The target is an Asp23/Gls24 family envelope stress response protein from Shuttleworthia.

Target sequence: MAENHFAINEGVNVANDVFSIIAGLAACEVDGVSSLGGNLDAGSISKTTSSKLSRSVRLVRADDNTLRVAIIINLEFGYEIPKVCAQVQDRIKTTVENMTGLKVSEVNVRVEGVRLS

Starting binder sequence: MLSREYLERRFAKVGERFPNASLSAVYDEENGTFVPWVRFRNPNGSFFEVGLEGPIPVERWDEFLELFLEVLEEAETADEFINRFFERLERL

Here is the predicted structure of the unmutated complex.
């Protein structure tokens, strides 16, 4: 069983489950995203533990006015992977900036798997 | 037996052709397998990365390299490379 080596633990952690939930839900709104990492679907994001959510969504303060976001997702088969990832990056950036008033300097996305039909 | 260093040297060809992309692998040396990963970096520093399906056993490394080189030569952009490679790897 391969372990994910995507580093989510960089920098100072923004310990606010609400923003992580919002970022995770924003990602799942993008056509082509089937779930967060660990097959955490949109309906479960607000109900899961902060520990489980933090394995797939992290918002980390890079400095006083900026955030970095790391997220792990699963995709539906048949979508153009780079396009879906760009849409996820855009949706998260816009949503998180609107909610926090902070600038998002990076949104880093790991595609853990692609669901075959 | 192919080595990790050999594969990584071949993988470097992605970045030579598409400077904003790289190919790497997660290795399981005990079982003689690897899982290839492609990372694509945007101009602003953001990136995405995708695992290119399943552990690949050592006896299929030559097939993987042949496919990889074919797709790399065919693709005109890094986006095309990622999409084509994923599609072709699914049938490998």
């Amino acid at each position: 069983m391969a372990e994910n080596h995507f580093a989510i633990n960089e920098g100072v952690n923004v310990a606010n489950d609400v923003f992580s939930i919002i970022a995770g839900l924003a990602a799942c709104e993008v056509d082509g995203v089937s779930s967060l990492g660990g097959n955490l679907d949109a309906g479960s994001i607000s109900k899961t533990t902060s520990s489980k959510l933090s394995r797939s969504v992290r918002l980390v303060r890079a400095d006083d006015n900026t955030l970095r976001v790391a997220i792990i997702i699963n995709l539906e088969f048949g979508y153009e992977i780079p396009k879906v990832c760009a849409q996820v990056q855009d949706r998260i950036k816009t949503t998180v900036e609107n909610m926090t008033g902070l600038k998002v300097s990076e949104v880093n996305v790991r595609v853990e798997g692609v669901r075959l039909s | 037996m192919l080595s990790r260093e050999y594969l990584e040297r071949r993988f470097a060809k992605v970045g030579e052709r598409f400077p904003n992309a790289s190919l790497s692998a997660v290795y399981d040396e005990e079982n003689g397998t690897f899982v290839p990963w492609v990372r694509f970096r945007n101009p602003n520093g953001s990136f995405f990365e995708v695992g290119l399906e399943g552990p690949i056993p050592v006896e299929r490394w030559d097939e993987f390299l042949e496919l990889f080189l074919e797709v790399l030569e065919e693709a005109e952009t890094a986006d095309e490379f990622i999409n084509r490679f994923f599609e072709r790897l699914e049938r490998l």

All structures and effects on binding described here are computed from a model's assessment of the interface, not measured.

## Positions 47, 48 and 49

What does Phe47→Tyr/Phe48→Trp/Glu49→Lys do to the binder's third strand? In the starting design, our first template, Phe47 lies against target Asn108, Phe48 against Pro82, Cys85 and Val109, and Glu49 forms a salt bridge with Arg110.

The modelled interaction gets much weaker, and no reliable pose emerges. Lysine may repel target Arg110 and tryptophan may be too bulky, but their effects cannot be separated.

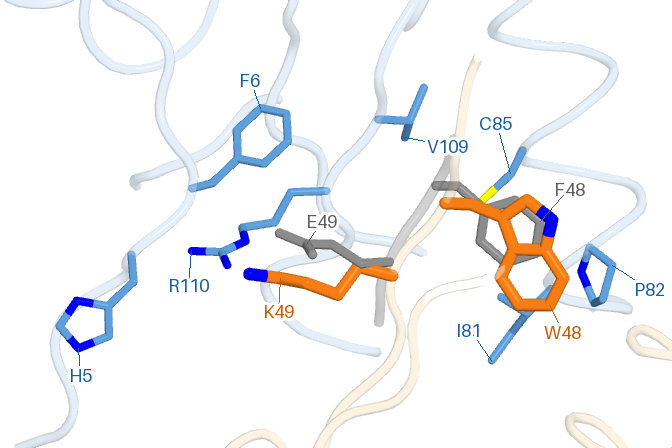
Glu49→Lys and Phe48→Trp overlaid on the template's pose near target Pro82, Cys85 and Arg110, with old side chains gray, new ones orange and target residues blue. Each close-up shows one of several predicted models, with close polar atoms joined by dashes; only those that persist from model to model count as bonds in the text.

## Positions 49 and 50

How does Glu49→Asn/Val50→Leu fare? Besides its salt bridge, binder Glu49 makes backbone hydrogen bonds with target Val109 and Val111, while Val50 rests against target Ile81 and Val111.

This variant is far less likely to bind, by the model, which cannot place it with confidence. Losing the negative charge or crowding the strand with leucine could be responsible.

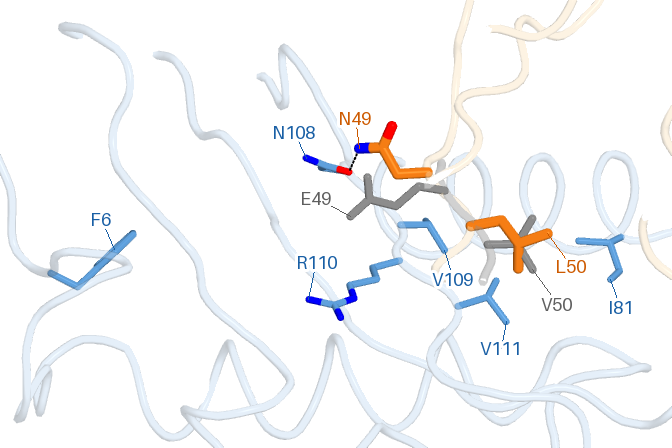
Glu49→Asn and Val50→Leu beside target Ile81, Arg110 and Val111.

## Position 83

What follows from Asn83→Asp, in the binder's third helix? Asn83 touches target Glu80 and Pro82 and hydrogen-bonds to the backbone of Ile81.

The mutation is predicted to weaken binding. Asp83 holds no lasting contact here, perhaps because a carboxylate lacks the amide's hydrogen-bond donor and brings negative charge near target Glu80.

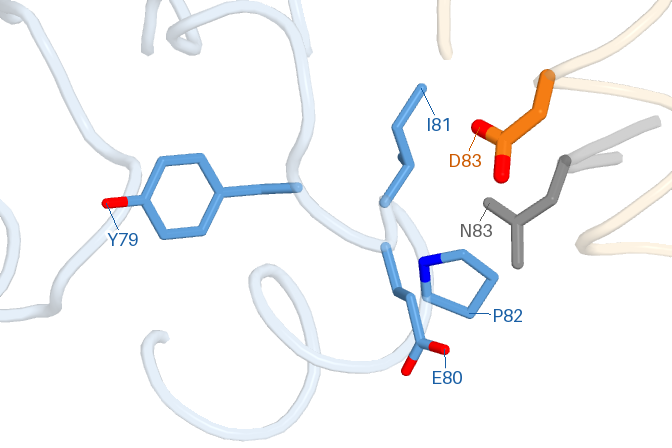
Asn83→Asp beside target Glu80, Ile81 and Pro82.

## Positions 26, 45 and 83

What about Val26→Met/Gly45→Arg/Asn83→Tyr? Binder Val26, in the first strand, has no stable target contact, Gly45 grazes target Glu106 and Asn108, and Asn83 bonds to the target's Ile81 backbone.

Predicted binding weakens sharply. Tyr83 reaches target Phe77 and Ile81 and bonds to the backbones of Gly78 and Tyr79, while Met26 and Arg45 hold no contacts. The binder shifts, and its third strand loses hydrogen bonds to target Val107 and Asn108 and packing against Val111, which may outweigh the gains.

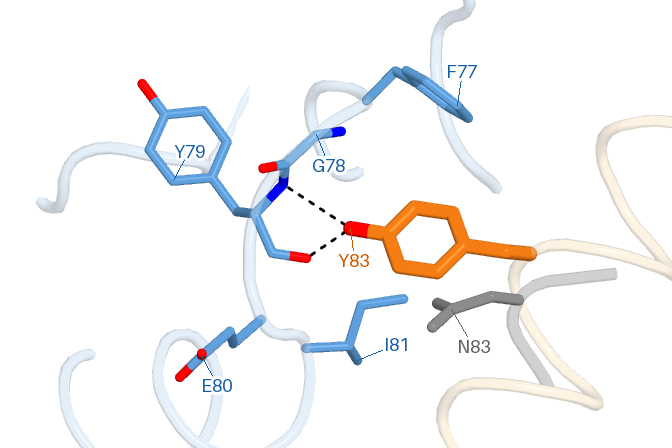
Asn83→Tyr near target Phe77, Gly78, Tyr79 and Ile81, with the template overlaid on the new pose.

## Positions 53 and 82

How does the interface respond to Glu53→Val/Ile82→Arg? Glu53, in a binder loop, brushes target Val114, and Ile82, in the third helix, sits against target Pro82.

The modelled interaction gets weaker. Val53 makes no lasting contact, Arg82 only skims target Pro82, and binder Asn83 loses its hydrogen bond. A long, charged side chain may unsettle the helix against the nonpolar proline, though neither mutation is tested alone.

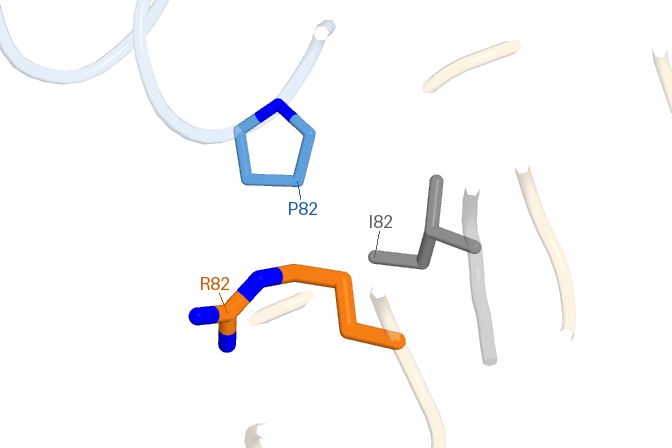
Ile82→Arg beside target Pro82.

## Positions 48 and 49

What happens when Phe48→Ala/Glu49→Tyr moves the aromatic ring one place along the strand? Binder Phe48 covers target Pro82, Cys85 and Val109, and Glu49 pairs with target Arg110.

The pair is predicted to weaken binding greatly, leaving no dependable pose. Plausibly, removing both a hydrophobic anchor and a salt bridge leaves too little to hold the strand.

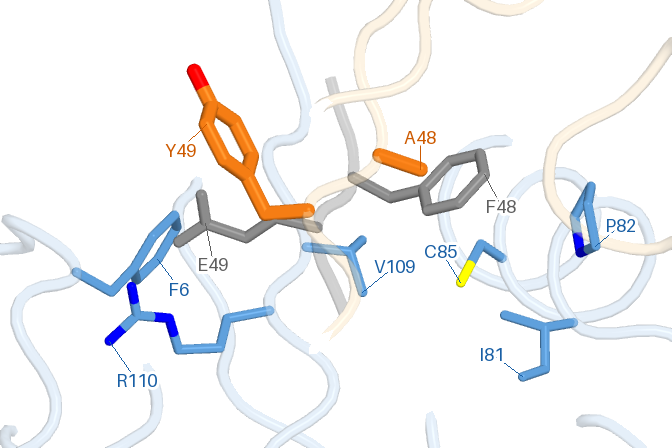
Phe48→Ala and Glu49→Tyr overlaid on the template's pose near target Pro82, Cys85, Val109 and Arg110.

## Positions 47, 48 and 83

Where does Phe47→Ile/Phe48→Arg/Asn83→Asp lead? Binder Phe47 leans on target Asn108, Phe48 on the patch around target Cys85, and Asn83 on target Glu80 and Pro82.

By the model, binding becomes far less likely, and the pose is uncertain. Arginine seems poorly suited to that nonpolar patch, but Asp83 is already unfavorable alone, so the blame may be shared.

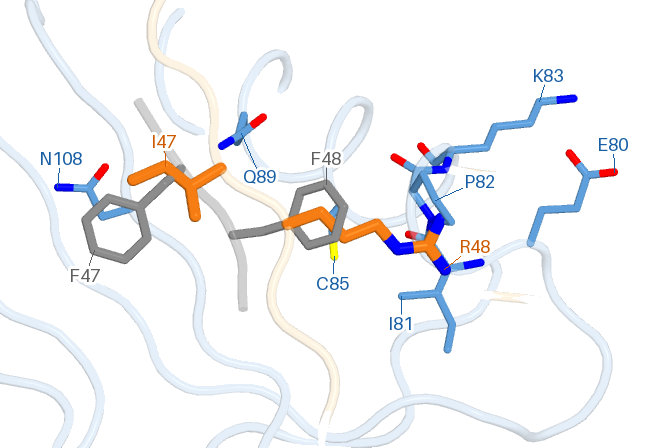
Phe47→Ile and Phe48→Arg overlaid on the template's pose near target Pro82, Cys85, Gln89 and Asn108.

## Position 86

What is the effect of Phe86→Glu? This ring projects from the binder's third helix onto target Ile81 and Val114.

Predicted binding weakens. Glu86 touches target Leu116 instead, binder Asn83 loses its hydrogen bond, and binder Asp79 comes close to the like-charged target Glu80. A carboxylate is probably a poor cover for this hydrophobic surface.

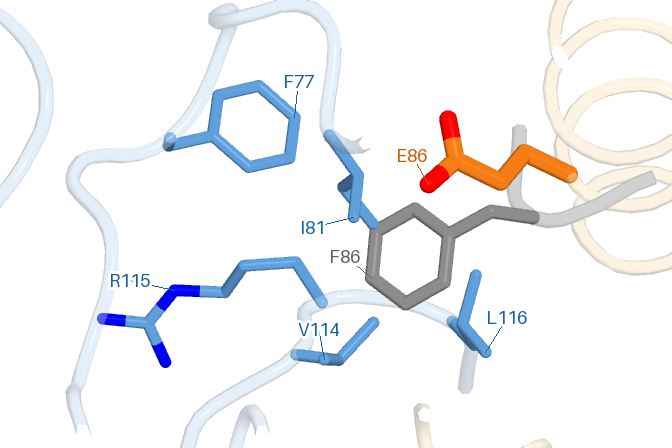
Phe86→Glu among target Phe77, Ile81, Val114 and Leu116.

## Positions 47, 49 and 53

How do the smaller side chains of Phe47→Leu/Glu49→Asp/Glu53→Ala perform? Binder Phe47 touches target Asn108 and bonds through its backbone to Gln89, Asn108 and Val109. Glu49 pairs with target Arg110, and Glu53 grazes Val114.

The variant is less likely to bind, by the model. Leu47 only brushes target Gln89 and Val107, and Ala53 holds no contact. Asp49 keeps its backbone bonds but loses the salt bridge, suggesting that reach matters as well as charge, although this mutation is not isolated.

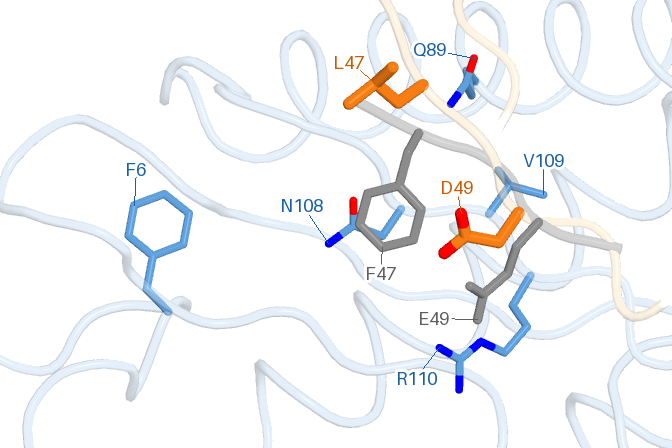
Phe47→Leu and Glu49→Asp beside target Gln89, Asn108 and Arg110.

## Position 86 again

What difference does the hydroxyl of Phe86→Tyr make? The template's ring lies on target Ile81 and Val114.

The modelled interaction gets weaker. Tyr86 keeps target Val114 but leaves Ile81. As with glutamate, binder Asn83 loses its hydrogen bond and Asp79 nears target Glu80. Both results suggest that a polar group here disturbs how the helix sits.

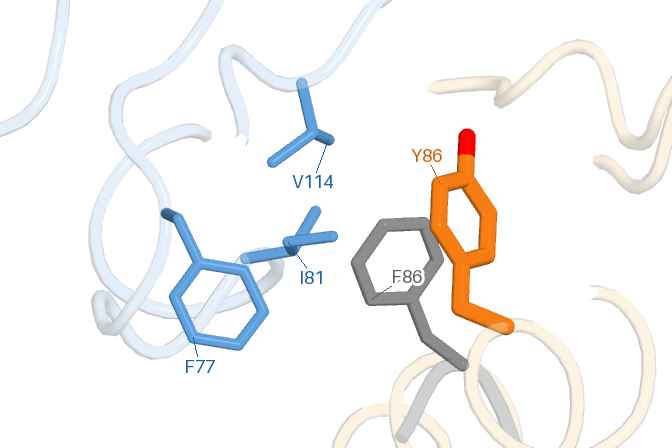
Phe86→Tyr beside target Phe77, Ile81 and Val114.

## Positions 23 and 83

What does Leu23→Met/Asn83→Asp bring? Leu23, in the binder's first strand, has no stable target contact, while Asn83 meets target Glu80, Ile81 and Pro82.

The pair is predicted to strengthen binding and becomes the template. Met23 stays off the target, but Asp83 now keeps asparagine's packing and hydrogen bond, despite the nearby charge of target Glu80. Since Asp83 alone is unfavorable, Met23 appears to make the difference, perhaps through the binder's internal packing. The contacts do not show how.

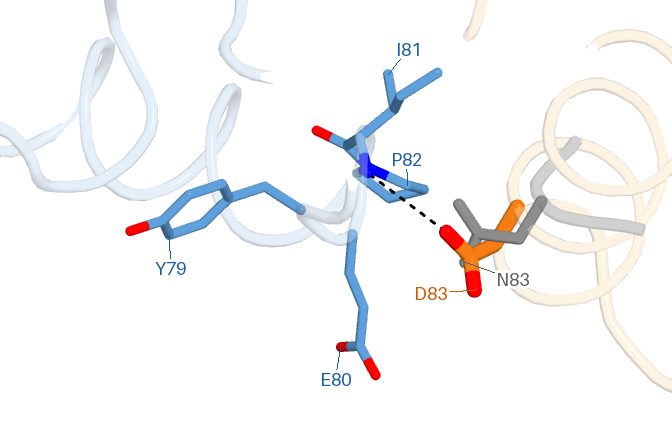
Asn83→Asp beside target Glu80, Ile81 and Pro82.

## Position 49

What if Glu49→Gln keeps the side chain's length but removes its charge? Binder Glu49 pairs with target Arg110, between backbone bonds to Val109 and Val111.

Binding is predicted to weaken drastically, and the model finds no trustworthy pose. This lone mutation is the clearest evidence that the salt bridge matters, and it fits the poor showing of variants carrying lysine, asparagine, tyrosine or the shorter aspartate here.

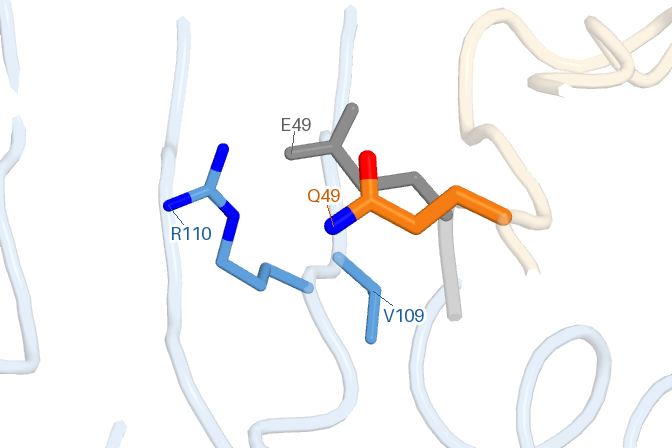
Glu49→Gln overlaid on the template's pose near target Val109 and Arg110.

## Positions 34, 40 and 73

What comes of Phe34→Leu/Phe40→Arg/Glu73→Asp? Both phenylalanines belong to the binder's second strand and Glu73 to its second helix, and none consistently touches the target.

The modelled interaction gets stronger, so all three mutations enter the template. Only Arg40 reaches the target, grazing Pro82, while binder Ile82 loses its packing on that proline and Phe86 leaves target Val114. These contacts do not explain the gain, and no single mutation can be credited.

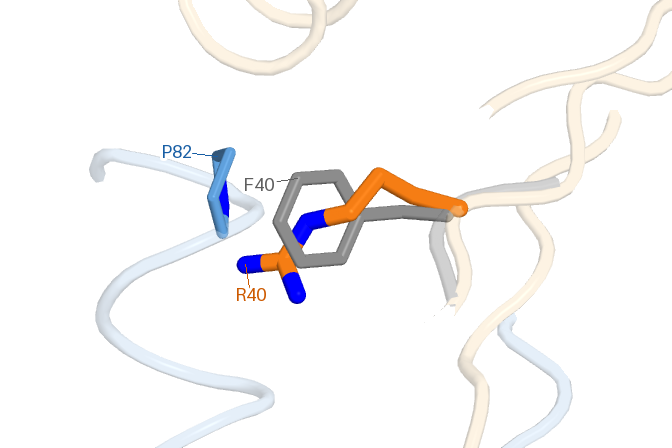
Phe40→Arg near target Pro82.

## Position 90

How does Glu90→Val play out near the end of the binder's third helix? In the current template, Glu90 rests only against target Leu116.

This variant is more likely to bind, by the model, and takes over as the template. Val90 contacts target Phe77, Val114 and Leu116, and binder Glu87 and Arg91 also settle against Phe77. A nonpolar side chain probably suits this hydrophobic cluster better than an acid does.

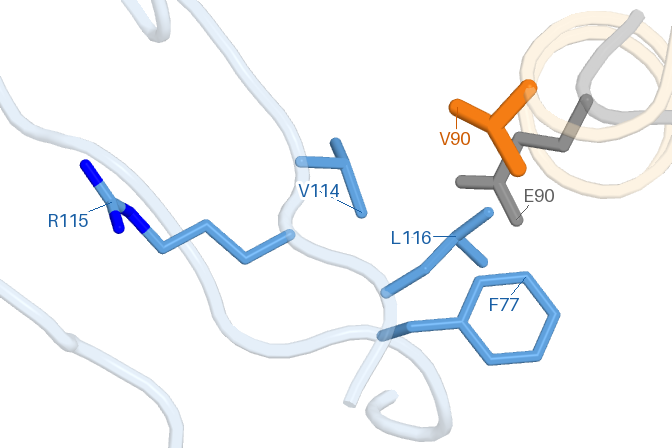
Glu90→Val among target Phe77, Val114 and Leu116.

## Positions 53 and 90

What does the model make of Glu53→Lys/Val90→Leu? Binder Glu53 now skims target Glu112 and Gly113, and Val90 sits on target Phe77, Val114 and Leu116.

Predicted binding is about the same, and the template stays. Lys53 holds no contact and Leu90 only grazes target Val114, but binder Leu52 gains packing on target Val111, Gly113 and Val114. One set of hydrophobic contacts may compensate for the other.

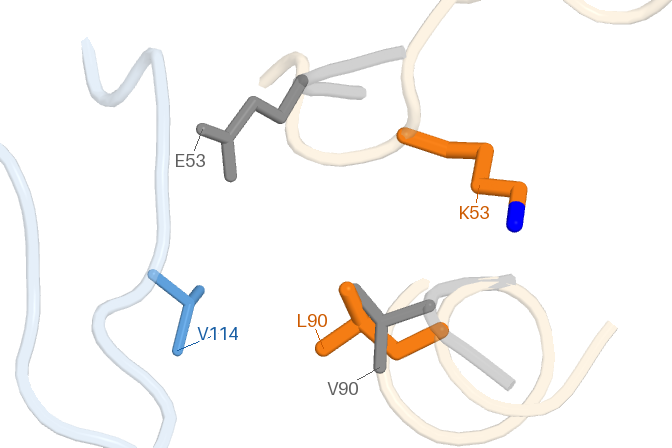
Glu53→Lys and Val90→Leu with target Val114, the template overlaid on the new pose.

## Positions 3 and 58

Does Ser3→Asn/Val58→Lys alter the picture? Ser3 lies in the binder's opening loop and Val58 in its second helix, neither in lasting contact with the target.

The modelled interaction is essentially unchanged, and neither mutation is kept. The new residues also stay off the target, which likely explains the indifference.

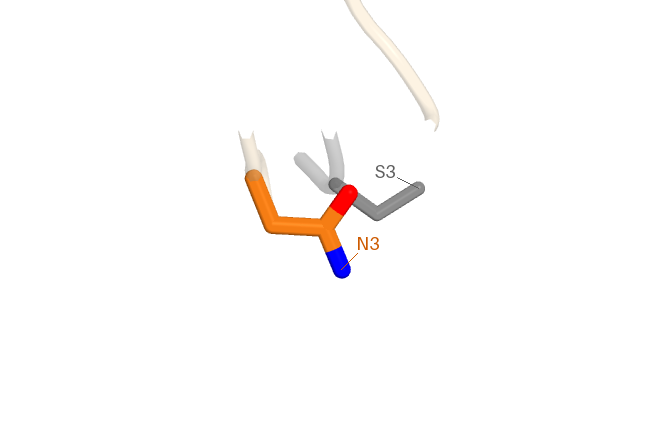
Ser3→Asn, with no target residue near enough to draw.

## Positions 47 and 52

What results from Phe47→Trp/Leu52→Glu? Binder Phe47 lies on target Asn108 and bonds through its backbone to Gln89, Asn108 and Val109, while loop residue Leu52 brushes target Glu112.

The variant is about as likely to bind as the template, by the model, and is not carried forward. Trp47 preserves all those contacts, and Glu52 just skims target Glu112 and Val114. Position 47 seems to work largely through its backbone, with room for a larger ring.

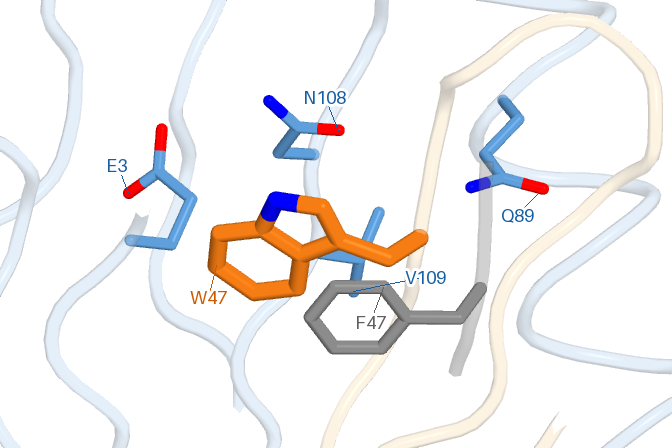
Phe47→Trp beside target Gln89, Asn108 and Val109.

## Position 53

What does the charge reversal Glu53→Lys do alone? Binder Glu53 lightly touches target Glu112 and Gly113.

Predicted binding hardly moves, leaving the template in place. Although lysine could in principle pair with target Glu112, it forms no stable contact, so this loop position probably contributes little.

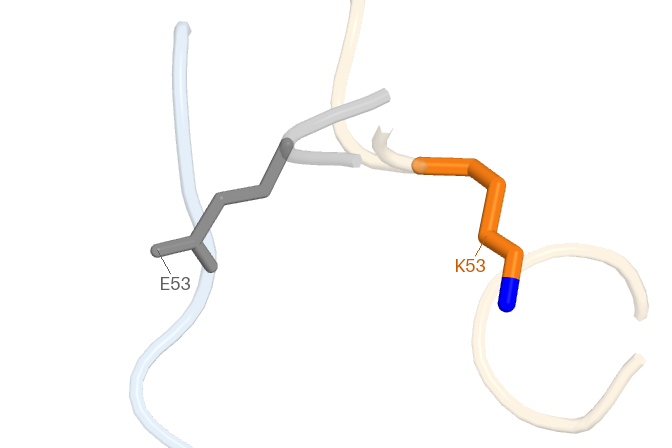
Glu53→Lys with the template overlaid on the new pose and no target residue near enough to draw.

## Positions 46, 48 and 53

How does Ser46→Asn/Phe48→Met/Glu53→Tyr compare? Binder Ser46 hydrogen-bonds to the target's Val107 backbone, Phe48 covers target Pro82, Cys85 and Val109, and Glu53 skims target Glu112 and Gly113.

The combination is predicted to weaken binding. Asn46 keeps the hydrogen bond and adds contact with target Glu106, and Tyr53 grazes target Leu116. Met48 misses target Val109, while binder Glu87 and Arg91 leave target Phe77. Methionine may fill the patch less well than phenylalanine, though the other mutations could contribute.

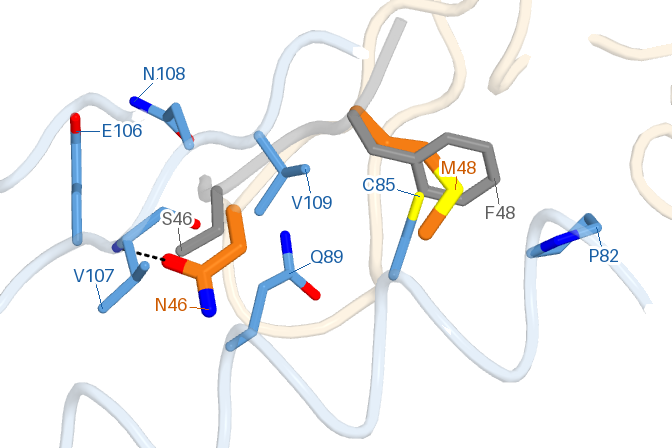
Ser46→Asn and Phe48→Met near target Pro82, Cys85, Glu106, Val107 and Val109.

## What the predictions favor

The best design carries Leu23→Met/Phe34→Leu/Phe40→Arg/Glu73→Asp/Asn83→Asp/Glu90→Val. Its interface is confidently modelled, and it is predicted to be far more likely to bind than the starting design.

Final binder sequence: MLSREYLERRFAKVGERFPNASMSAVYDEENGTLVPWVRRRNPNGSFFEVGLEGPIPVERWDEFLELFLEVLDEAETADEFIDRFFERLVRL

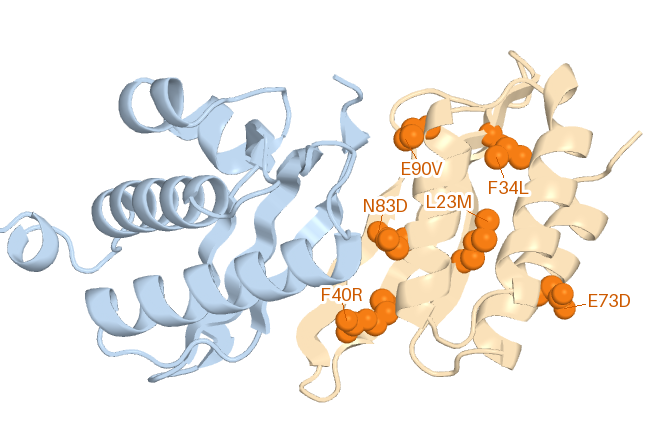
The final complex, with the target pale blue, the binder pale orange and side chains that differ from the start as orange spheres.

The predictions favor a binder strand whose backbone, at positions 47, 49 and 51, pairs with target Val109 and Val111. Position 49 calls for glutamate, with both the charge and the reach to meet target Arg110, against which binder Trp37 also rests. Phenylalanine at 48 suits target Pro82, Cys85 and Val109, although its replacements are only tested alongside other mutations. Position 47 accepts phenylalanine or tryptophan, and binder Asn42 and Ser46 add hydrogen bonds to target Gln89 and Val107.

On the binder's third helix, the model prefers phenylalanine at 86 against target Ile81, and a nonpolar residue such as valine at 90 near target Phe77, Val114 and Leu116. Position 83 does best when it bonds to the target's Ile81 backbone, which aspartate manages only in designs that also carry Met23, so residues outside the interface deserve attention too. The changes to avoid are neutralizing, reversing or shortening the acid at 49, putting a polar group at 86 and, less certainly, replacing the ring at 48 or placing arginine at 82.